# Editing a minibinder against PeribacterD1_0907

Target, the bacterial probable transcriptional regulatory protein PeribacterD1_0907: MSGHSKWANIKVRKTAQDSKRGKIYTRHARLVEMAARGGPDPGMNPNLRTAIDNAKADGVPNANIDRAIKKGSGELKGEQMAVEMYAAYGPGNTAMVIECLTDNKNRTLSSVRSILERRGGRWTESGSVLWMFQQKGVVIGKKPGLQSSDELELKLIDAGAEDIDWAQDAVEVVTNATQWPKVRDLLKAEGCEITTAGLKYVPTQKSAITDLATAQHLMNLIEAVEEDEDVSEVHTNADIADAIAAQL

Starting binder, 69 residues: GLREYRLERAEYDLERGQRFHVRASELVGLYREAGLADEISESAAQLVVRSARNIVQAIQARREAEASQ

Here is the predicted structure of the unmutated complex.
Amino acid sequence: MSGHSKWANIKVRKTAQDSKRGKIYTRHARLVEMAARGGPDPGMNPNLRTAIDNAKADGVPNANIDRAIKKGSGELKGEQMAVEMYAAYGPGNTAMVIECLTDNKNRTLSSVRSILERRGGRWTESGSVLWMFQQKGVVIGKKPGLQSSDELELKLIDAGAEDIDWAQDAVEVVTNATQWPKVRDLLKAEGCEITTAGLKYVPTQKSAITDLATAQHLMNLIEAVEEDEDVSEVHTNADIADAIAAQL
Amino acid sequence: GLREYRLERAEYDLERGQRFHVRASELVGLYREAGLADEISESAAQLVVRSARNIVQAIQARREAEASQ
Repeated sequence: MSGHSKWANIKVRKTAQDSKRGKIYTRHARLVEMAARGGPDPGMNPNLRTAIDNAKADGVPNANIDRAIKKGSGELKGEQMAVEMYAAYGPGNTAMVIECLTDNKNRTLSSVRSILERRGGRWTESGSVLWMFQQKGVVIGKKPGLQSSDELELKLIDAGAEDIDWAQDAVEVVTNATQWPKVRDLLKAEGCEITTAGLKYVPTQKSAITDLATAQHLMNLIEAVEEDEDVSEVHTNADIADAIAAQL
Repeated sequence: GLREYRLERAEYDLERGQRFHVRASELVGLYREAGLADEISESAAQLVVRSARNIVQAIQARREAEASQ
């Protein structure tokens, strides 16, 4: 199982609590709002179409989505949402890129630094960490009975796949930043449910973790950072050994 | 331990890189056999080169893990 699928599986097991539903809705609304800056029509704005699809997949009500579109396209007045990127080190010599969507960067910076200090992280300059990551397209599709085949792999590569990792009833595909929509559409045509589609920061320099206490410490830190309303996603170069990941 | 995990990871990456390289090379070959060499996407050709580099990196990672005793 690839590193992205492993992280996704761990997060699913640990985030099945209803208390996080409001946080999930807020994150999706901000992503839709940002995407809608390119226009309110998903038929003419592929980034918006993807953001809407992702929000619906996580159960975000249509009313929340519609309001976010209006805010992002300028129909409703609202505070200006911006992307802020912070960097940190964590347990196990791991690095983190903390992607934030915020209308008040001073609040966000103060909050993220406070969480890092309390939970064993260390804020650092983004240039120190960003070189360890590349922004890539990632698409994960699931379908019962999904199997690799030469024809499907060739189609994926022709659509822009740079890496393909098959799992039971699932496939993870990595692309450059611009080709993931072609891969998403191909996997949809194959009958897959798309559980991930979009841009991710994929590590090129990994830190292996083979110690349960360190892995648990890191997971607790990431969870605490992701609970902040302004934090959209935490990307890490942690590579938790499978035996340890199963115990988390 | 850590050394064993790094070896397992490097072998996994090597196997995936080799498979991907074969598929990318096969795709380029199919275009050429069909007389469609001008239709080969730039990304497909670059993927043949990149996958070869990924294989070299996986071999290097394996050697480093083997030497880390």

The site centres on an acidic helix and strand of the target. The helix presents D150, E153 and D158 around the hydrophobic L154 and I157, while the strand carries E162, D163, I164 and D165. The binder's first helix lies across both and reaches a further target patch made of A208, T210, D239 and A241. Its second helix meets target E162.

All structures and binding outcomes here are computed predictions, and none has been tested by experiment. Each design is built from and compared with the working design, the best one so far, which at first is the starting binder.

## R23N

Problem: Binder R23, in the first helix, forms salt bridges with target D150 and E153 and rests against I157. What happens when it becomes asparagine?

Solution: The design is predicted to bind far more weakly, so R23 stays. No reliable bound arrangement emerges. Asparagine is short, polar and neutral, so it probably replaces neither the charge pairing nor the packing of arginine.

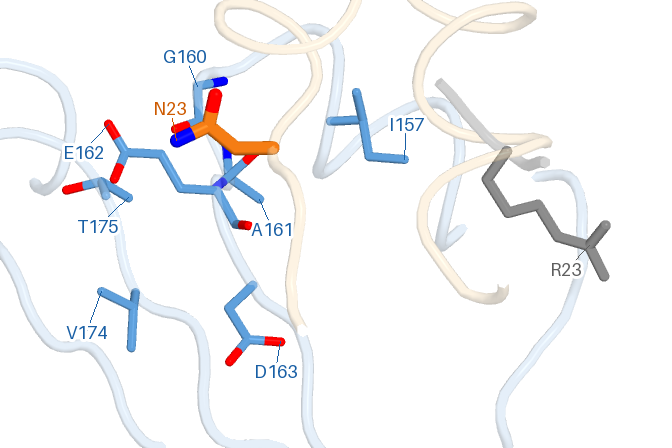
R23N, with the old side chain in gray, the new one in orange and target residues, including I157, E162 and D163, in blue. The close-ups each come from a single predicted structure, whose polar contacts are dashed; a bond that most other predictions lack is treated as absent in the text.

## R23I

Problem: The same arginine, which contacts target D150, E153 and I157, becomes isoleucine. How does a branched hydrocarbon fare here?

Solution: Predicted binding is about the same, and the working design keeps R23. I23 forms no salt bridges but sits against target E153, L154 and I157, while binder R16 and F20 lose some packing. Hydrophobic contact with the target helix appears to make up for the lost charge pairing.

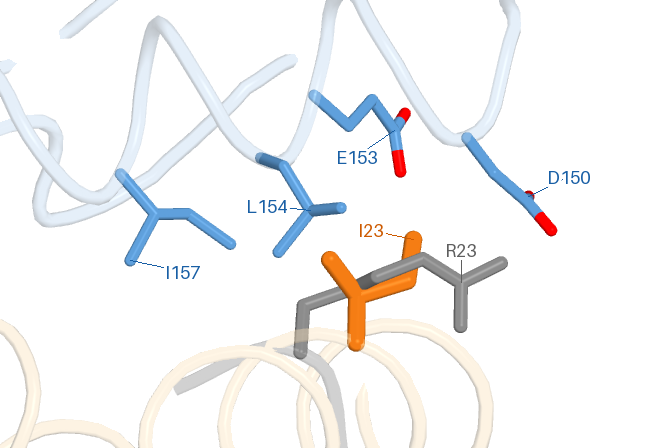
R23I beside target D150, E153, L154 and I157.

## L2E

Problem: Binder L2, at the start of the first helix, leans on target A208. What does glutamate do in its place?

Solution: The modelled interaction hardly changes, and the edit is not kept. E2 only grazes target A208 and T210. Elsewhere, binder Y12 gains a hydrogen bond to the backbone of target W166, and binder R16 a salt bridge with D165. The leucine's contact seems to contribute little.

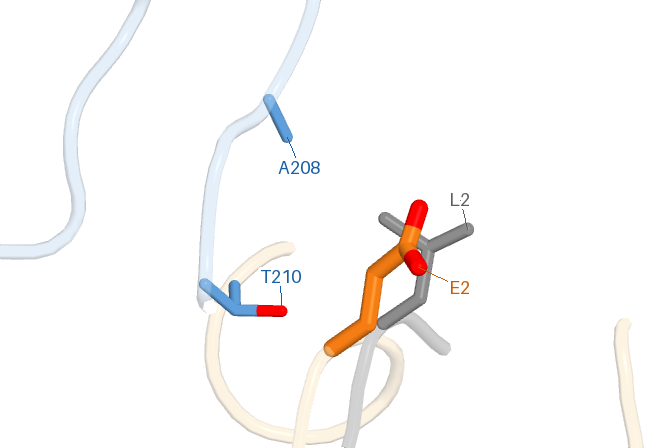
L2E with target A208 and T210.

## G1L

Problem: Binder G1 precedes the first helix and just brushes target T210. Does leucine here change the prediction?

Solution: The design is predicted to bind about as well, so G1 remains. L1 makes the same glancing contact, although binder R16 gains a salt bridge with target D165. The chain end probably lies too far out to bury a larger side chain.

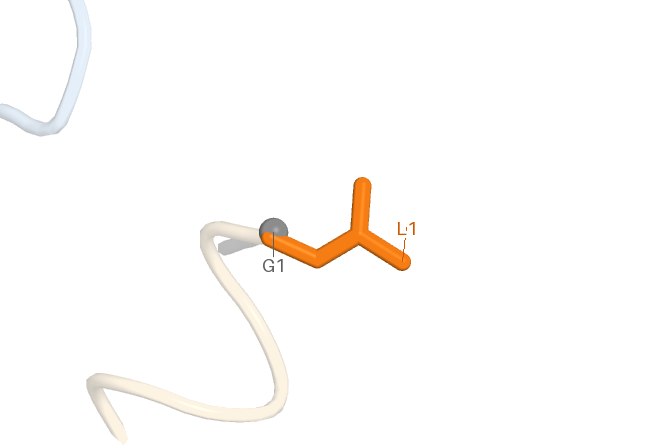
G1L, with no target residue near enough to be drawn.

## F20R

Problem: Binder F20, midway along the first helix, lies against target I157 and the stretch from A161 to I164. What follows from exchanging its ring for arginine?

Solution: The modelled interaction holds roughly level, and the working design is unchanged. R20 still touches target I164, hydrogen-bonds to its backbone and forms a salt bridge with E153. These polar contacts plausibly offset the loss of the ring's broader packing.

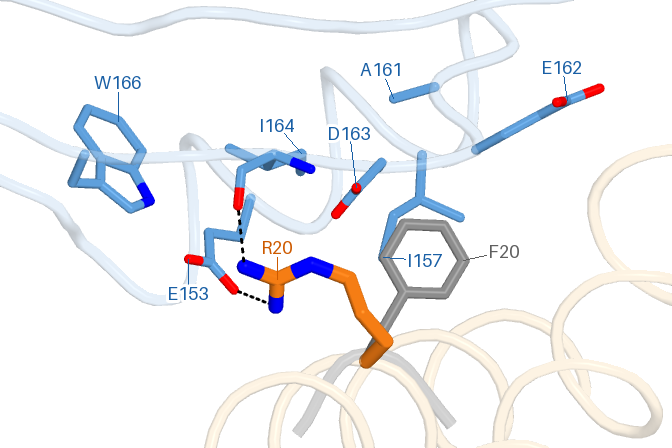
F20R among target residues including E153, I157, D163 and I164.

## R16A

Problem: Binder R16 faces the target strand, forming a salt bridge with D163 and lying against D165. How does alanine compare?

Solution: The modelled interaction gets much weaker, and the edit is dropped. The binder can no longer be placed on the target with confidence. A methyl group has neither the reach nor the charge to engage the aspartates, which likely explains the loss.

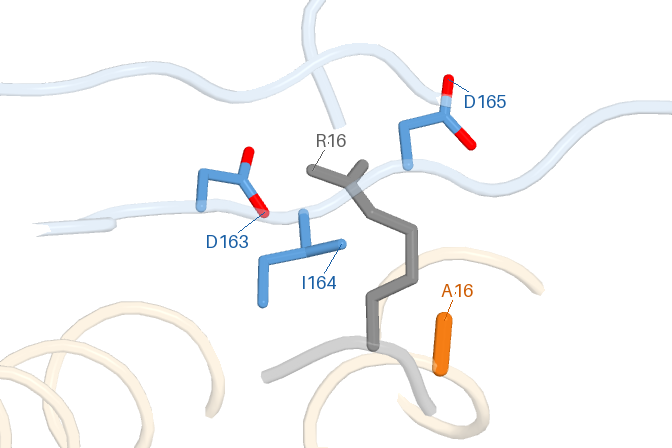
R16A opposite target D163, I164 and D165.

## A24F

Problem: Binder A24, in the first helix, makes only faint contact with target I157. What is the effect of phenylalanine here?

Solution: This design is predicted to bind far worse, so A24 is retained. There is no trustworthy complex from which to read new contacts. The gap beside target I157 may be too narrow for a ring, which would keep the binder helix from settling into place.

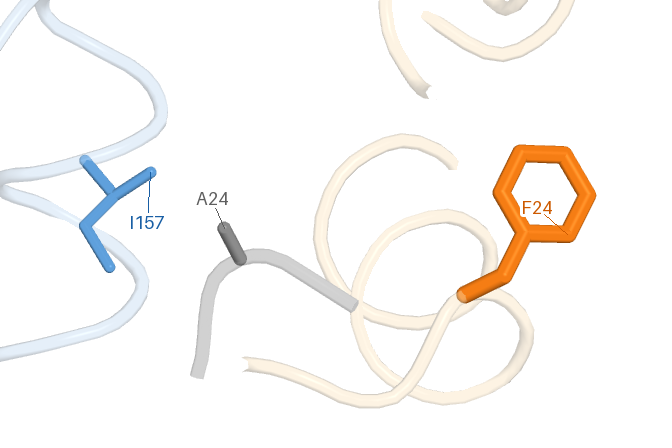
A24F next to target I157.

## R16K

Problem: Binder R16, paired with target D163 and resting on D165, becomes lysine. Does the choice of positive side chain matter?

Solution: The design is predicted to bind far more tightly and becomes the working design. K16 forms salt bridges with both target D163 and D165. Binder R19 gains packing against E153 and binder S43 against G160, and binder R9 is no longer close to the like charge of target K6. Binder F20, meanwhile, loses touch with I157 and A161. Lysine's compact charged tip probably fits between the aspartates better than arginine's broad one, though the shifts elsewhere may also contribute.

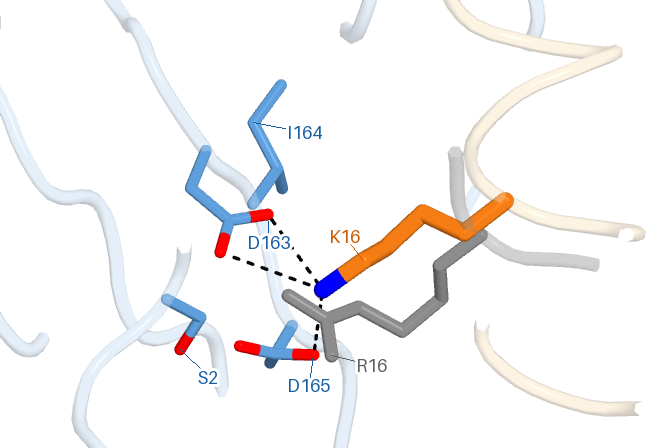
R16K with target S2, D163, I164 and D165.

## E11A

Problem: Binder E11 sits in the first helix and has no lasting contact with the target. With K16 in place, what does alanine do here?

Solution: The modelled interaction gets stronger, and E11A joins R16K in the working design. A11 makes no steady contact either, so contacts do not explain the gain. Removing a negative charge may ease repulsion from the acidic site, or alanine may steady the helix.

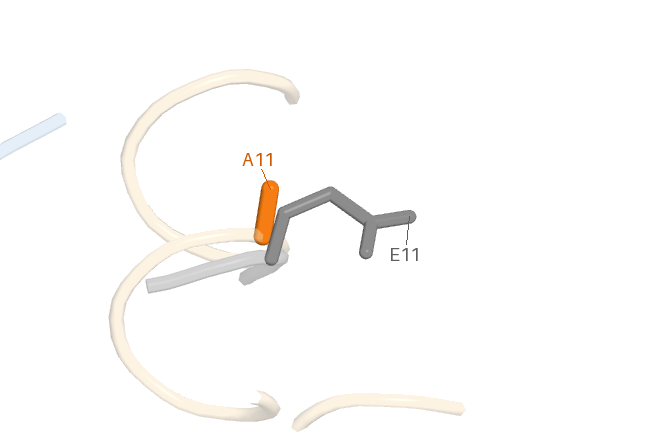
E11A, with no target residue within drawing range.

## K16N

Problem: Binder K16 bridges target D163 and D165. How does the design respond to asparagine, a neutral hydrogen-bond donor, at this position?

Solution: It is predicted to bind much more weakly, and K16 stays. As with alanine, no dependable binding mode is found. Taken together, the variants suggest that position 16 needs a long, positive side chain and that polarity alone is not enough.

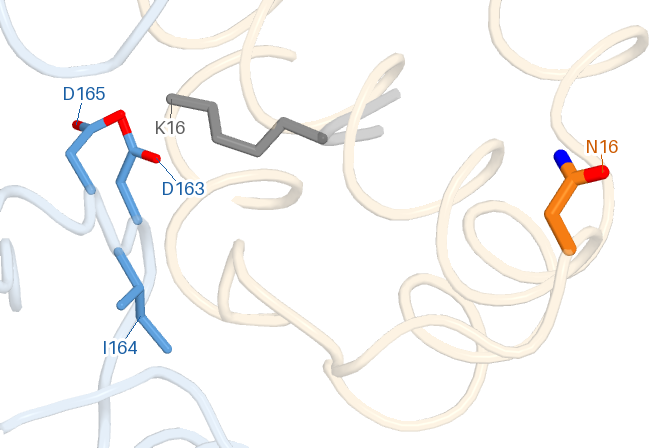
K16N facing target D163, I164 and D165.

## F20L

Problem: In the working design, binder F20 touches target D163 and I164. What happens when leucine replaces it?

Solution: The design is predicted to bind better, and F20L is carried forward. L20 keeps only the contact with target I164, but binder K16 now packs against D163 and binder R23 against E153. The smaller hydrophobic side chain may let these neighbours settle closer. Arginine, which is also bulky, brings no such gain in the starting binder.

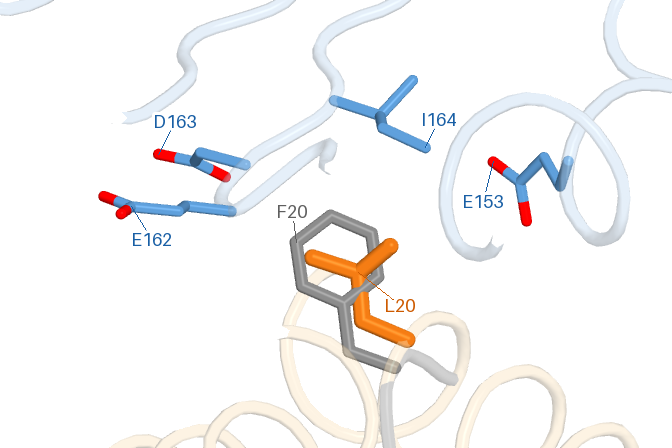
F20L beside target E153, E162, D163 and I164.

## R23T

Problem: Binder R23 now lies along target D150 and E153, with a salt bridge to D150. What does the beta-branched threonine do here?

Solution: The modelled interaction gets far weaker, so the working design keeps R23. The binder's placement is too uncertain to assign contacts. Threonine branches like isoleucine but is small and polar like asparagine. The position seems to need either a charge that reaches the acids or enough hydrocarbon to cover target L154 and I157.

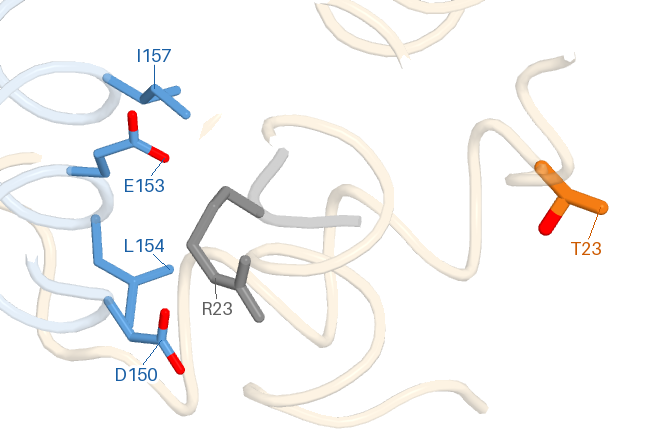
R23T with target D150, E153, L154 and I157.

## L27V

Problem: Binder L27, late in the first helix, nestles against target L154, I157 and D158. How does the shorter valine compare?

Solution: Predicted binding stays about level, and L27 is kept. V27 still meets target L154 and I157 but loses D158, while binder S43 picks up contact with G160. Covering the hydrophobic residues appears to be this position's main job, and either side chain can do it.

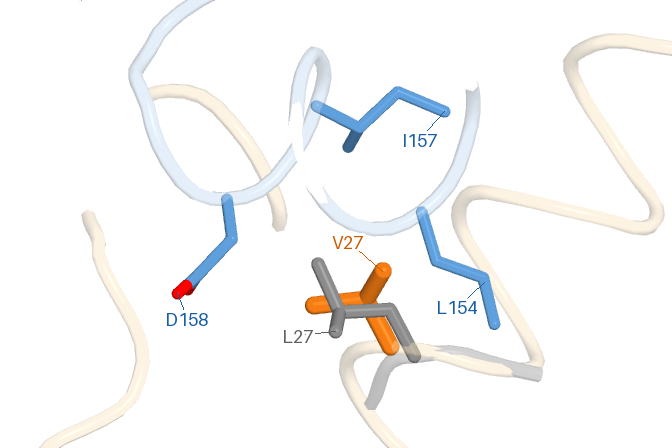
L27V against target L154, I157 and D158.

## V22A

Problem: Binder V22, in the first helix, does not consistently touch the target. What comes of changing it to alanine?

Solution: The modelled interaction is essentially unchanged, and the edit is set aside. A22 also lacks a steady target contact. Alanine generally suits helices better than valine does, but any such benefit is not evident here.

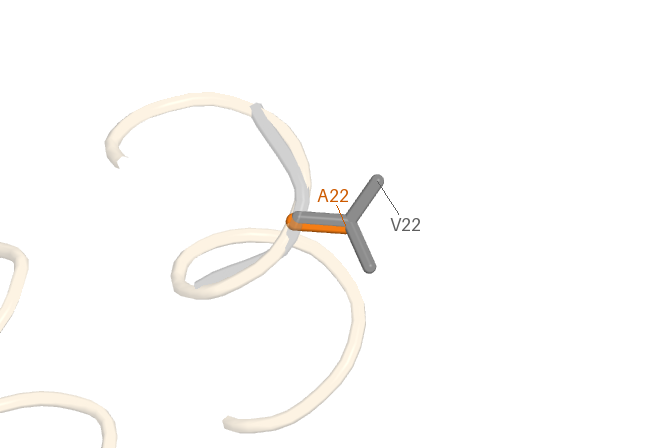
V22A, with no target residue close enough to show.

## Q60E

Problem: Binder Q60, in the second helix, has no regular partner on the target. Does the negative charge of glutamate make a difference?

Solution: The design is predicted to bind about as tightly as before, so Q60 remains. E60 finds no partner either, and probably sits too far from the acidic site for its charge to matter.

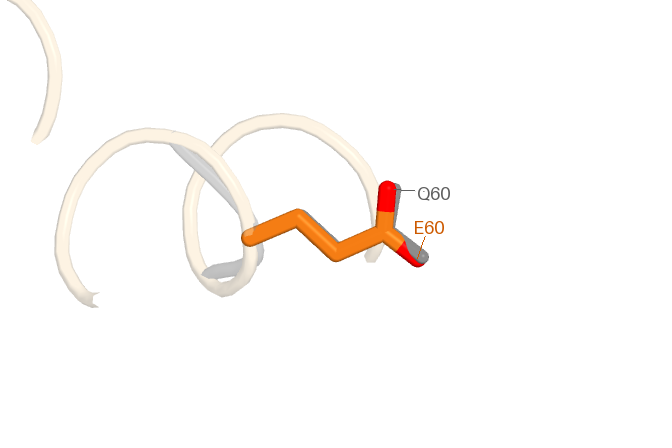
Q60E, with no target residue near enough to appear.

## The final design: E11A/R16K/F20L

The best design overall carries E11A/R16K/F20L. It is predicted to bind far more tightly than the starting binder, and its interface is modelled with confidence.

Final sequence: GLREYRLERAAYDLEKGQRLHVRASELVGLYREAGLADEISESAAQLVVRSARNIVQAIQARREAEASQ

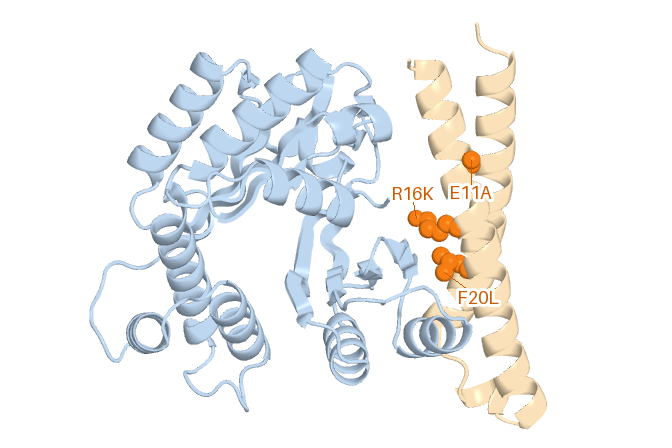
The whole final complex, with the target in pale blue, the binder in pale orange and the side chains changed by E11A/R16K/F20L as orange spheres.

## What this target wants from a binder

The predictions favor a helix that offers long, positive side chains to the target's acids. Binder position 16 is the clearest case: lysine pairs with target D163 and D165 and ranks well above arginine. Binder R19 and R23 pair with target E153 and D150, respectively, although isoleucine can serve at 23, apparently through hydrophobic packing.

Alongside these charges, the predictions favor modest hydrophobic side chains: leucine at binder position 20 against target I164, alanine at 24 against I157, and leucine or valine at 27 over L154 and I157. Binder Y5, Y12 and Y31 hydrogen-bond to target D239, D165 and D158, respectively, but no edit tests their importance. Away from direct contact, alanine is preferred to glutamate at binder position 11, while the edits at 1, 2, 22 and 60 make little difference.

The choices to avoid, each predicted to weaken binding greatly, are short neutral side chains at binder position 16, short polar ones at 23 and a bulky ring at 24.